Student: The target is the bacterial transcriptional regulator MraZ: MFLGRFTHAIDDKGRLAIPARFREAFRGQGVLTRGIDRCLTLYPMDSWQPLAEKVSSLSISDPDARAFRRMVFAEATVVEFDRQGRILLPPELRAYAGLEREAIVVGVHSYVEIWSPENWAAQAELLAAEGPSIAQRLATLI

The starting binder is: SAAARRLRAFLYFRAEIQADEAMEIVREAARRRGGLSPEKEREAHEIILRYLQRQADRTVEELEQ

A model of the two together, with the target as the first chain:
Amino acid sequence: MFLGRFTHAIDDKGRLAIPARFREAFRGQGVLTRGIDRCLTLYPMDSWQPLAEKVSSLSISDPDARAFRRMVFAEATVVEFDRQGRILLPPELRAYAGLEREAIVVGVHSYVEIWSPENWAAQAELLAAEGPSIAQRLATLI
Amino acid sequence: SAAARRLRAFLYFRAEIQADEAMEIVREAARRRGGLSPEKEREAHEIILRYLQRQADRTVEELEQ
């Protein structure tokens, strides 16, 4: 389980150190993808495999399913941790998430999110505005 | 655009996955209160999924601009 928030620098080659307390779960590699909210997500391989199986079960005889499957796997990148616990962030993924010199690394239970400080701040404002309504609706069901 | 439609489709796929994961947290929170009926599970899942889809739409619109 991943918890906590950390701020780390992105070096001039696009490498980002993953917090030491998160590294063991990845066992030296992870799958990096686009997040919903203009962030990146980093999955342990064990967490990625069920997602990949769900996509791989789509019929290959359907042209739309083939295109979608291709898109999903092309959007995912396997990254390996170096000896210092860093991963290389591909340029196109950095651009998607607005990552430049710093990243906020957040544990989100079963995966890790990687945010630019600017996008993290914008998300915090959105959550403050919309979060109470969502939480209230869910609380009436629990 | 075609690129925006592909990104939206991908992010909607991500929303399905994250909604399923979030439901595990909701079920755990509800367990100490006797769990959720199937109807309440479906309702909670829809609330979460629609929220995530709104976020995906917002992202696509922002990047289109």

Tutor: Every structure and binding outcome here is a computer prediction rather than a measurement.

Student: What does R14M+E46Q do?

Tutor: It gives a predicted gain and becomes the baseline. Binder Arg14 hydrogen-bonds to target Thr33, Thr41, Tyr43 and the Arg34 backbone. Met14 gives up those bonds but stays against target Ile36 and Tyr43, a patch that may prefer a nonpolar chain to a charge. Binder position 46 has no steady contact, so Met14 is the likelier cause.

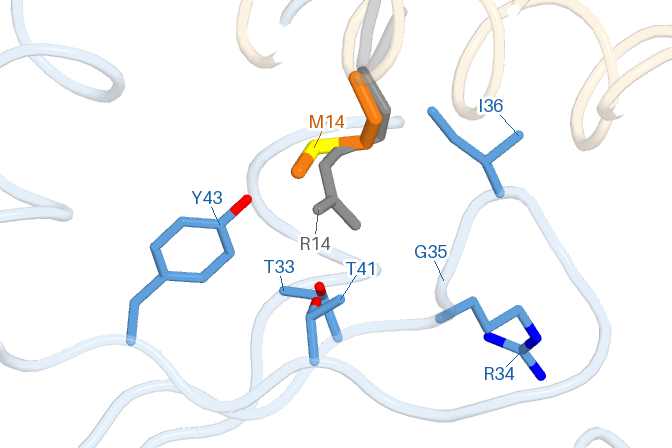
R14M near target Ile36 and Tyr43, with the old side chain gray, the new one orange and target residues blue. Throughout, dashed lines are the polar contacts of just the one model drawn; the text goes by what most predictions agree on, which may be fewer bonds.

Student: And A9W+I17Y+I48K?

Tutor: That is a predicted loss. Binder Tyr17 adds contacts with target Tyr43 and the Ser47 backbone, while binder Trp9 stays peripheral. Binder Ile48 rests on target Leu138, which Lys48 only grazes, so a weakened hydrophobic contact may be the cost.

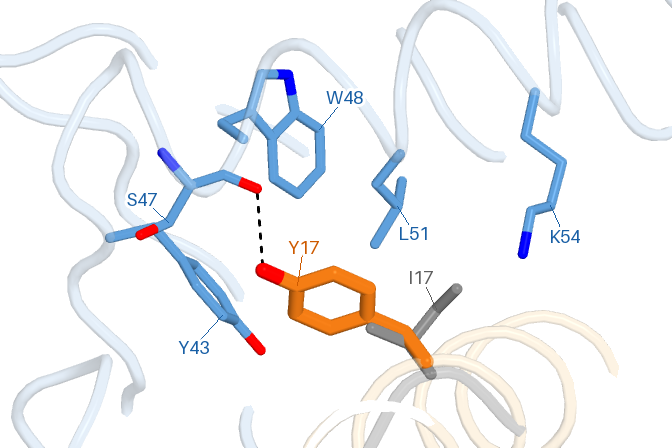
I17Y beside target Tyr43, Ser47 and Leu51.

Student: How about I47W+T59Y?

Tutor: The predicted loss is large, with no reliable placement of the binder. In the baseline, binder Ile47 lies against target Arg137 and Leu138, and binder Thr59 hydrogen-bonds to the target's Ile36 backbone. Either site may lack room for a ring.

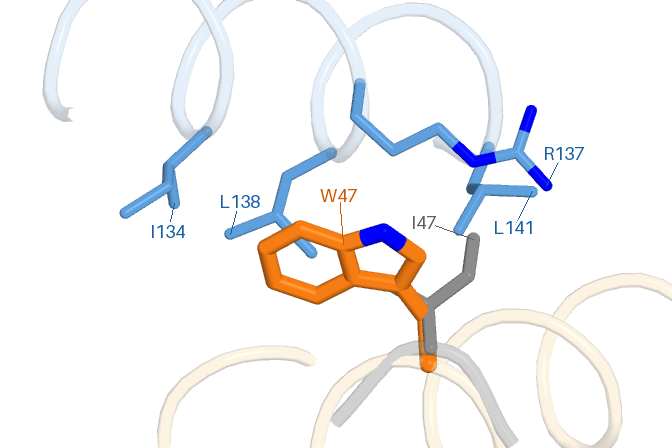
I47W with target Arg137 and Leu138.

Student: What happens with R33L+I48V?

Tutor: The prediction hardly moves, so the baseline stays. Binder Leu33 still meets target Ile142, and the smaller binder Val48 preserves a hydrophobic contact with target Leu138.

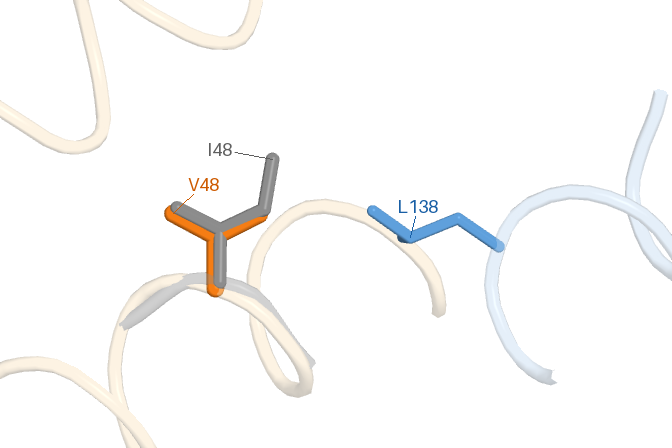
I48V beside target Leu138.

Student: And I17V+E21D+K40R?

Tutor: A predicted gain makes this the baseline. Binder Val17 keeps the contact with target Leu51. Binder Asp21 hydrogen-bonds to target His109 and Ser110, where Glu21 bonds only to the serine. Binder Arg40 adds bonds to the target backbone at Thr140 and Leu141. These polar links may help, though no mutation is tested alone.

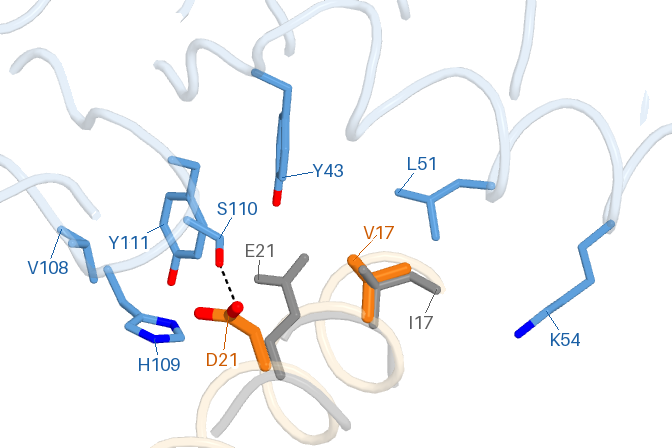
E21D and I17V with target Leu51, His109 and Ser110.

Student: What does R6V+A15Y give?

Tutor: A large predicted loss, leaving the binding mode uncertain. Binder Arg6 and Ala15 only brush target Met71 and Ile36, respectively. With little contact to lose, crowding by the tyrosine is a plausible cause.

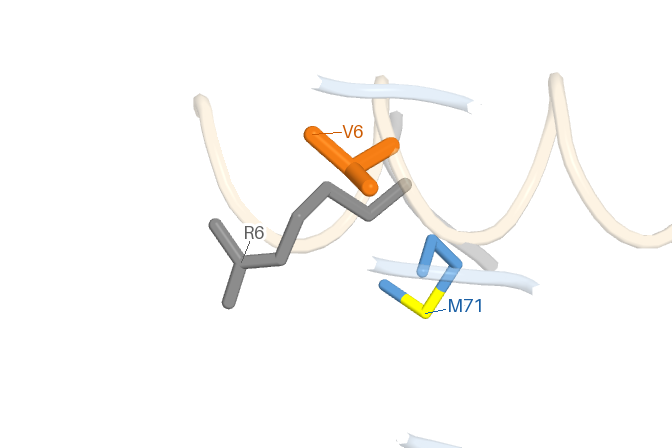
R6V near target Met71.

Student: How does R6W+R40K+E43K fare?

Tutor: It is level with the baseline and is not kept. Binder Trp6 engages target Met71 and Glu75, and both new lysines touch target Leu141. The backbone bonds made by binder Arg40 disappear, so they are perhaps dispensable or compensated.

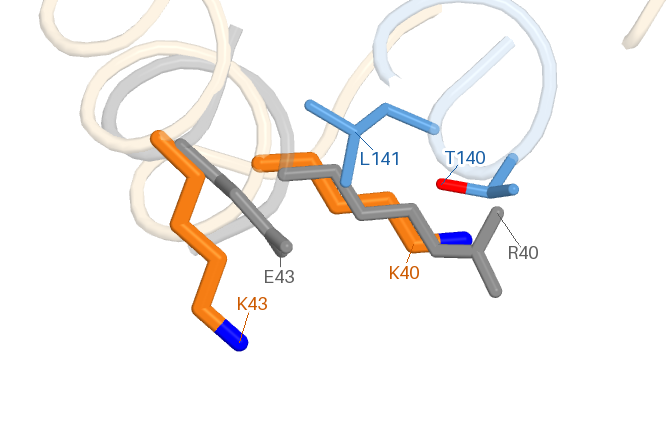
R40K and E43K beside target Thr140 and Leu141.

Student: And F10M+E43R+A44V?

Tutor: This variant shows a predicted loss. Binder Phe10 spans target Thr33, Met71, Val72 and Glu75, whereas Met10 reaches only Met71 and Glu75. Binder Arg43 still touches target Leu141, and binder Val44 adds packing nearby, so the missing ring is a reasonable suspect.

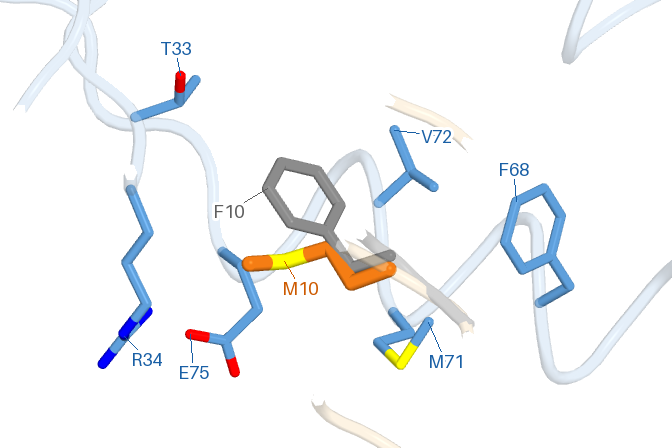
F10M among target Thr33, Met71, Val72 and Glu75.

Student: What about M14F+D21Q+R40Y?

Tutor: Predicted binding takes a large loss. Binder Phe14 keeps methionine's partners, but binder Gln21 drops the bonds to target His109 and Ser110, and binder Tyr40 drops the bond to target Thr140. The binder's Phe10 and Phe13 also shed contacts, perhaps because a rigid ring at 14 shifts the helix.

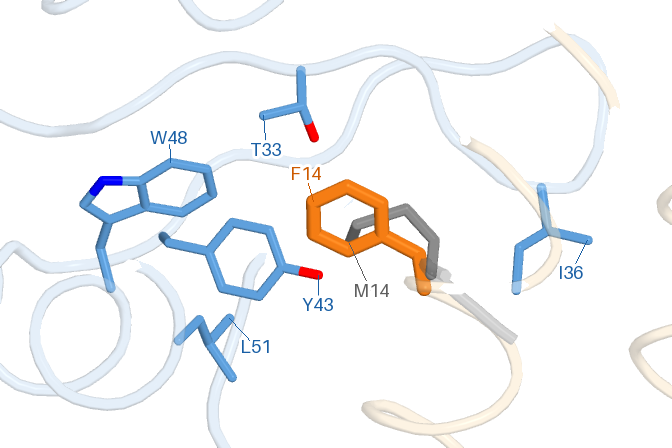
M14F against target Ile36, Tyr43 and Trp48.

Student: And A15H+E43G+T59F?

Tutor: Again a large predicted loss, without a trustworthy complex. Phenylalanine lacks the hydroxyl of binder Thr59, histidine adds bulk at binder position 15, and glycine can destabilize a helix. Any of these could contribute.

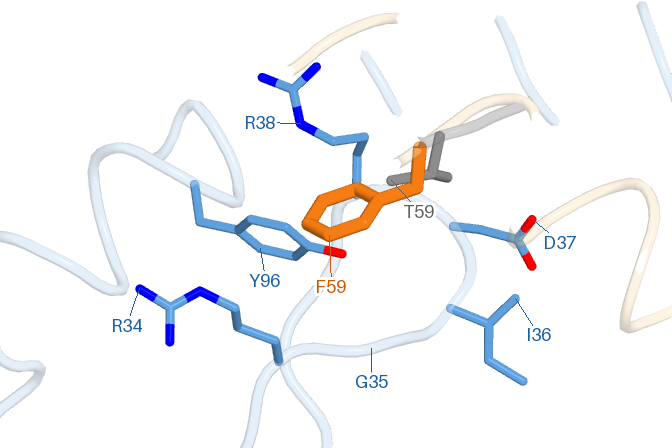
T59F, overlaid on the baseline pose, near target Ile36, Arg38 and Tyr96.

Student: What comes of A9D+E43I+L63M?

Tutor: Essentially no change, and the baseline stands. Binder Asp9 remains at the margin, binder Ile43 still touches target Leu141, and binder Met63 takes over leucine's packing against target Arg38 and Tyr96.

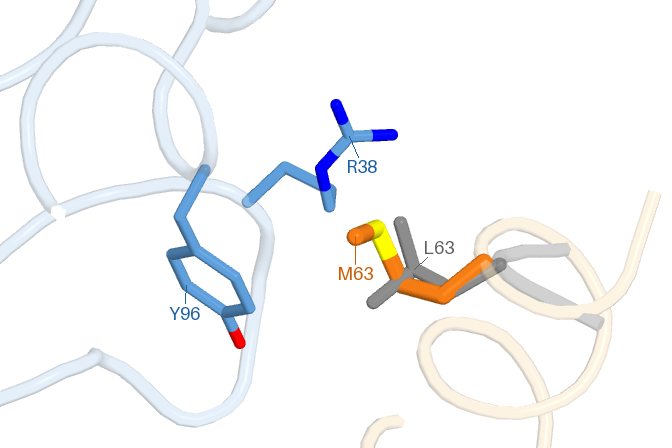
L63M beside target Arg38 and Tyr96.

Student: How about Q18F+Q55H?

Tutor: The prediction is a loss. Binder Phe18 gains packing but sacrifices glutamine's hydrogen bonds to target Tyr43 and Tyr111, while binder Asp21 and Glu24 leave target His109. That may outweigh the new bond from binder His55 to target Glu130.

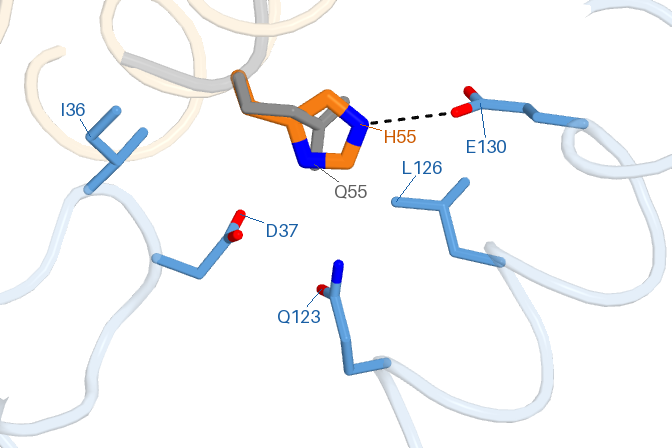
Q55H with target Asp37, Leu126 and Glu130.

Student: And R6S+F13Y?

Tutor: It comes out about even and is not adopted. Binder Ser6, like arginine, only skims target Met71. Binder Tyr13 covers target Val55, Phe68 and Val72 as phenylalanine does, suggesting either ring fits.

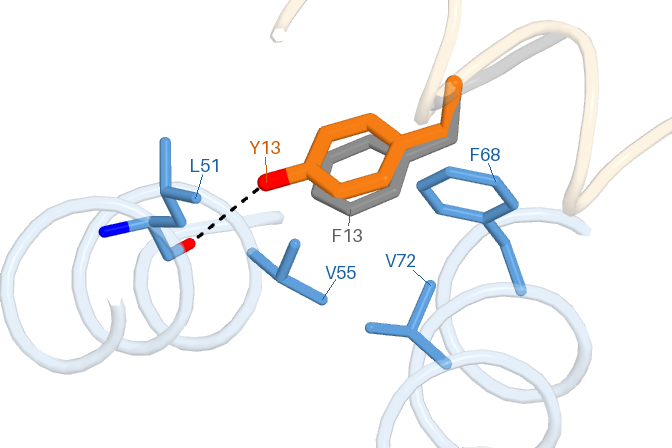
F13Y among target Val55, Phe68 and Val72.

Student: What does E43R+A44R+L63E do?

Tutor: It brings a predicted loss. Binder Arg44 bonds to the target backbone at Thr140 and Leu141, but binder positions 40 and 43 lose that leucine. Binder Glu63 forms a salt bridge with target Arg38 while giving up target Tyr96. The new polar contacts apparently fail to repay the lost packing.

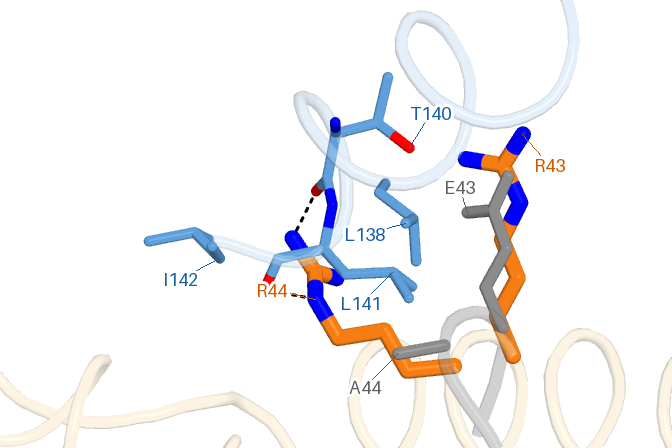
A44R and E43R near target Thr140 and Leu141.

Student: And F10Y+F13Y+I25K?

Tutor: A loss is predicted. Both tyrosines add hydrogen bonds, and binder Lys25 still touches target His109, but binder Asp21 loses that histidine. Since F13Y is tolerated alongside R6S, suspicion falls on the other mutations.

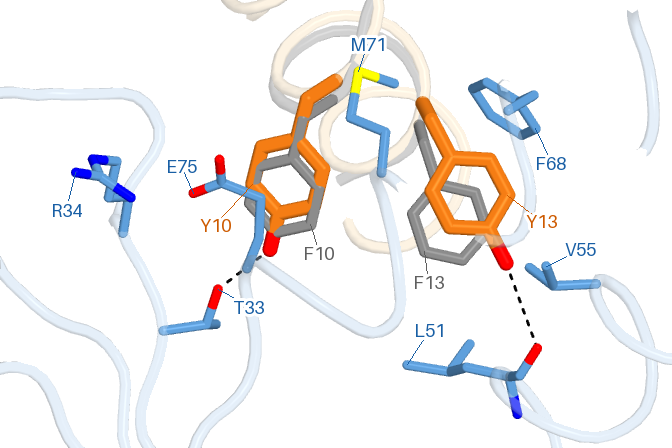
F10Y and F13Y with target Thr33, Leu51 and Phe68.

Student: What about L52E+L63I?

Tutor: The variant suffers a large predicted loss and cannot be placed with confidence. Binder Leu52 sits against target Ile36, where burying a carboxylate would probably be costly. Branched isoleucine at binder position 63 might also fit target Arg38 and Tyr96 poorly.

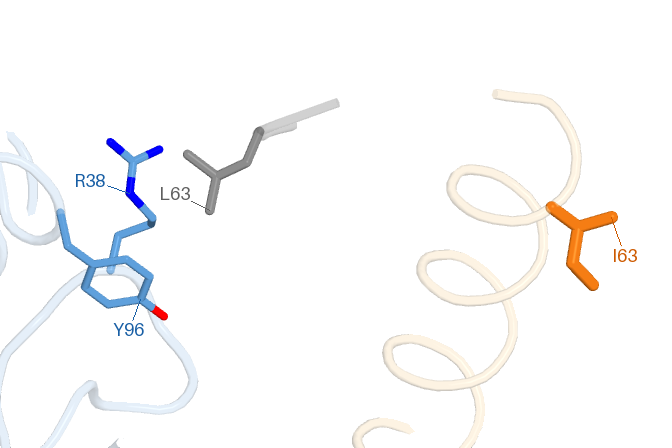
L63I, overlaid on the baseline pose, beside target Arg38 and Tyr96.

Student: How does E24L+I25M+L52P do?

Tutor: Here too the predicted loss is large. Binder Leu24 loses contact with target His109, while binder Met25 retains it. Binder Pro52 still touches target Ile36, but proline lacks the backbone NH that a helix needs and may distort it.

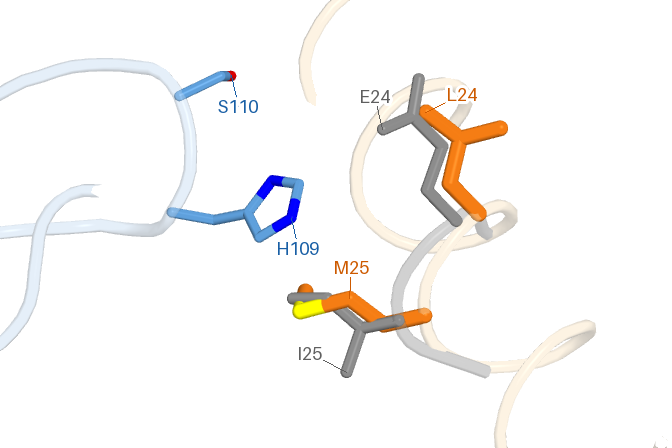
I25M and E24L near target His109 and Ser110.

Student: And F10M+D21M?

Tutor: That yields a predicted loss. Binder Met10 lets go of target Thr33, Met71 and Val72. Binder Met21 trades the bonds to target His109 and Ser110 for packing against target Tyr43 and Tyr111. Either change could be responsible.

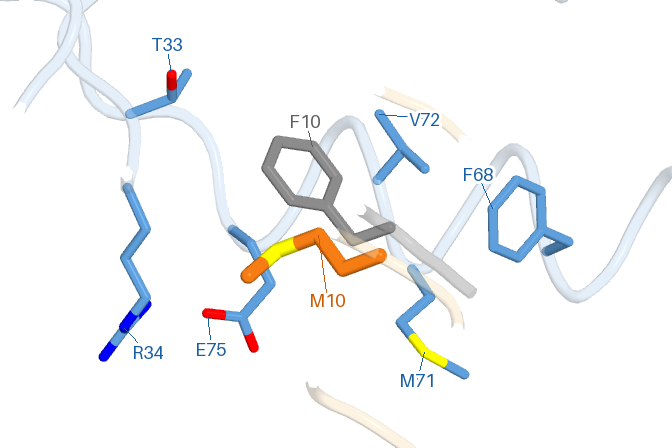
F10M with target Arg34, Met71 and Glu75.

Student: What happens with F10Y+F13A?

Tutor: The result is a predicted loss. Binder Ala13 keeps only target Phe68, and binder Tyr10 misses target Thr33 and Val72. The hydrophobic patch is probably too thinly covered.

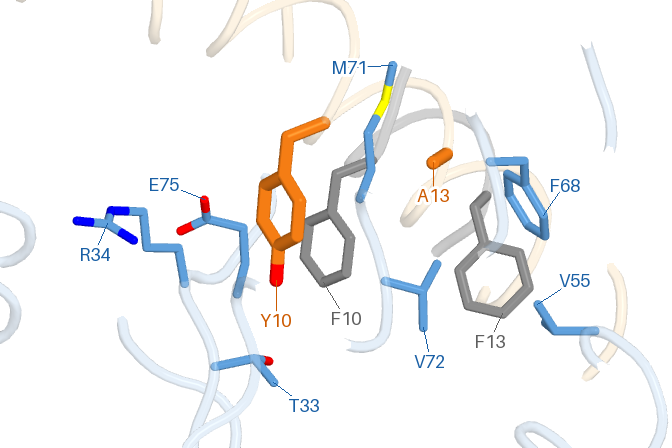
F10Y and F13A among target Val55, Phe68 and Val72.

Student: Which design is best overall?

Tutor: The one carrying R14M+E46Q and I17V+E21D+K40R, a large predicted gain over the start, with a confidently modelled interface: SAAARRLRAFLYFMAEVQADDAMEIVREAARRRGGLSPEREREAHQIILRYLQRQADRTVEELEQ

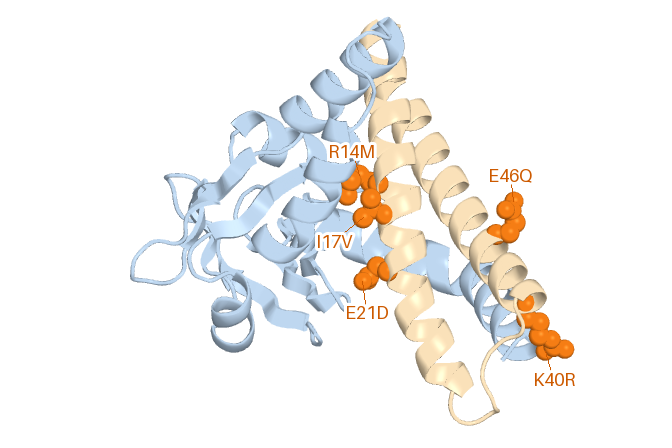
The final complex, with the target pale blue, the binder pale orange and the mutated side chains as orange spheres.

Student: So what does MraZ want from a binder?

Tutor: The mutations come in groups, so individual roles are inferred. On the binder's first helix, the predictions favor Phe10 and an aromatic ring at 13 over the patch around target Val72, Met14 against target Ile36 and Tyr43, and a modest aliphatic residue at 17 on target Leu51. Hydrogen bonds follow, from binder Gln18 to target Tyr43 and Tyr111, and from binder Asp21 to target His109 and Ser110.

On the second helix, they favor aliphatic residues at 47 and 48 against target Leu138, Leu52 and Thr59 by target Ile36, and leucine or methionine at 63 against target Tyr96. Arginine or lysine serves at binder position 40, while 6, 9 and 43 accept some variety.

They disfavor bulky rings at binder positions 15 and 59, replacing Phe10 or Asp21, charge at 48 or 52, and proline within a helix.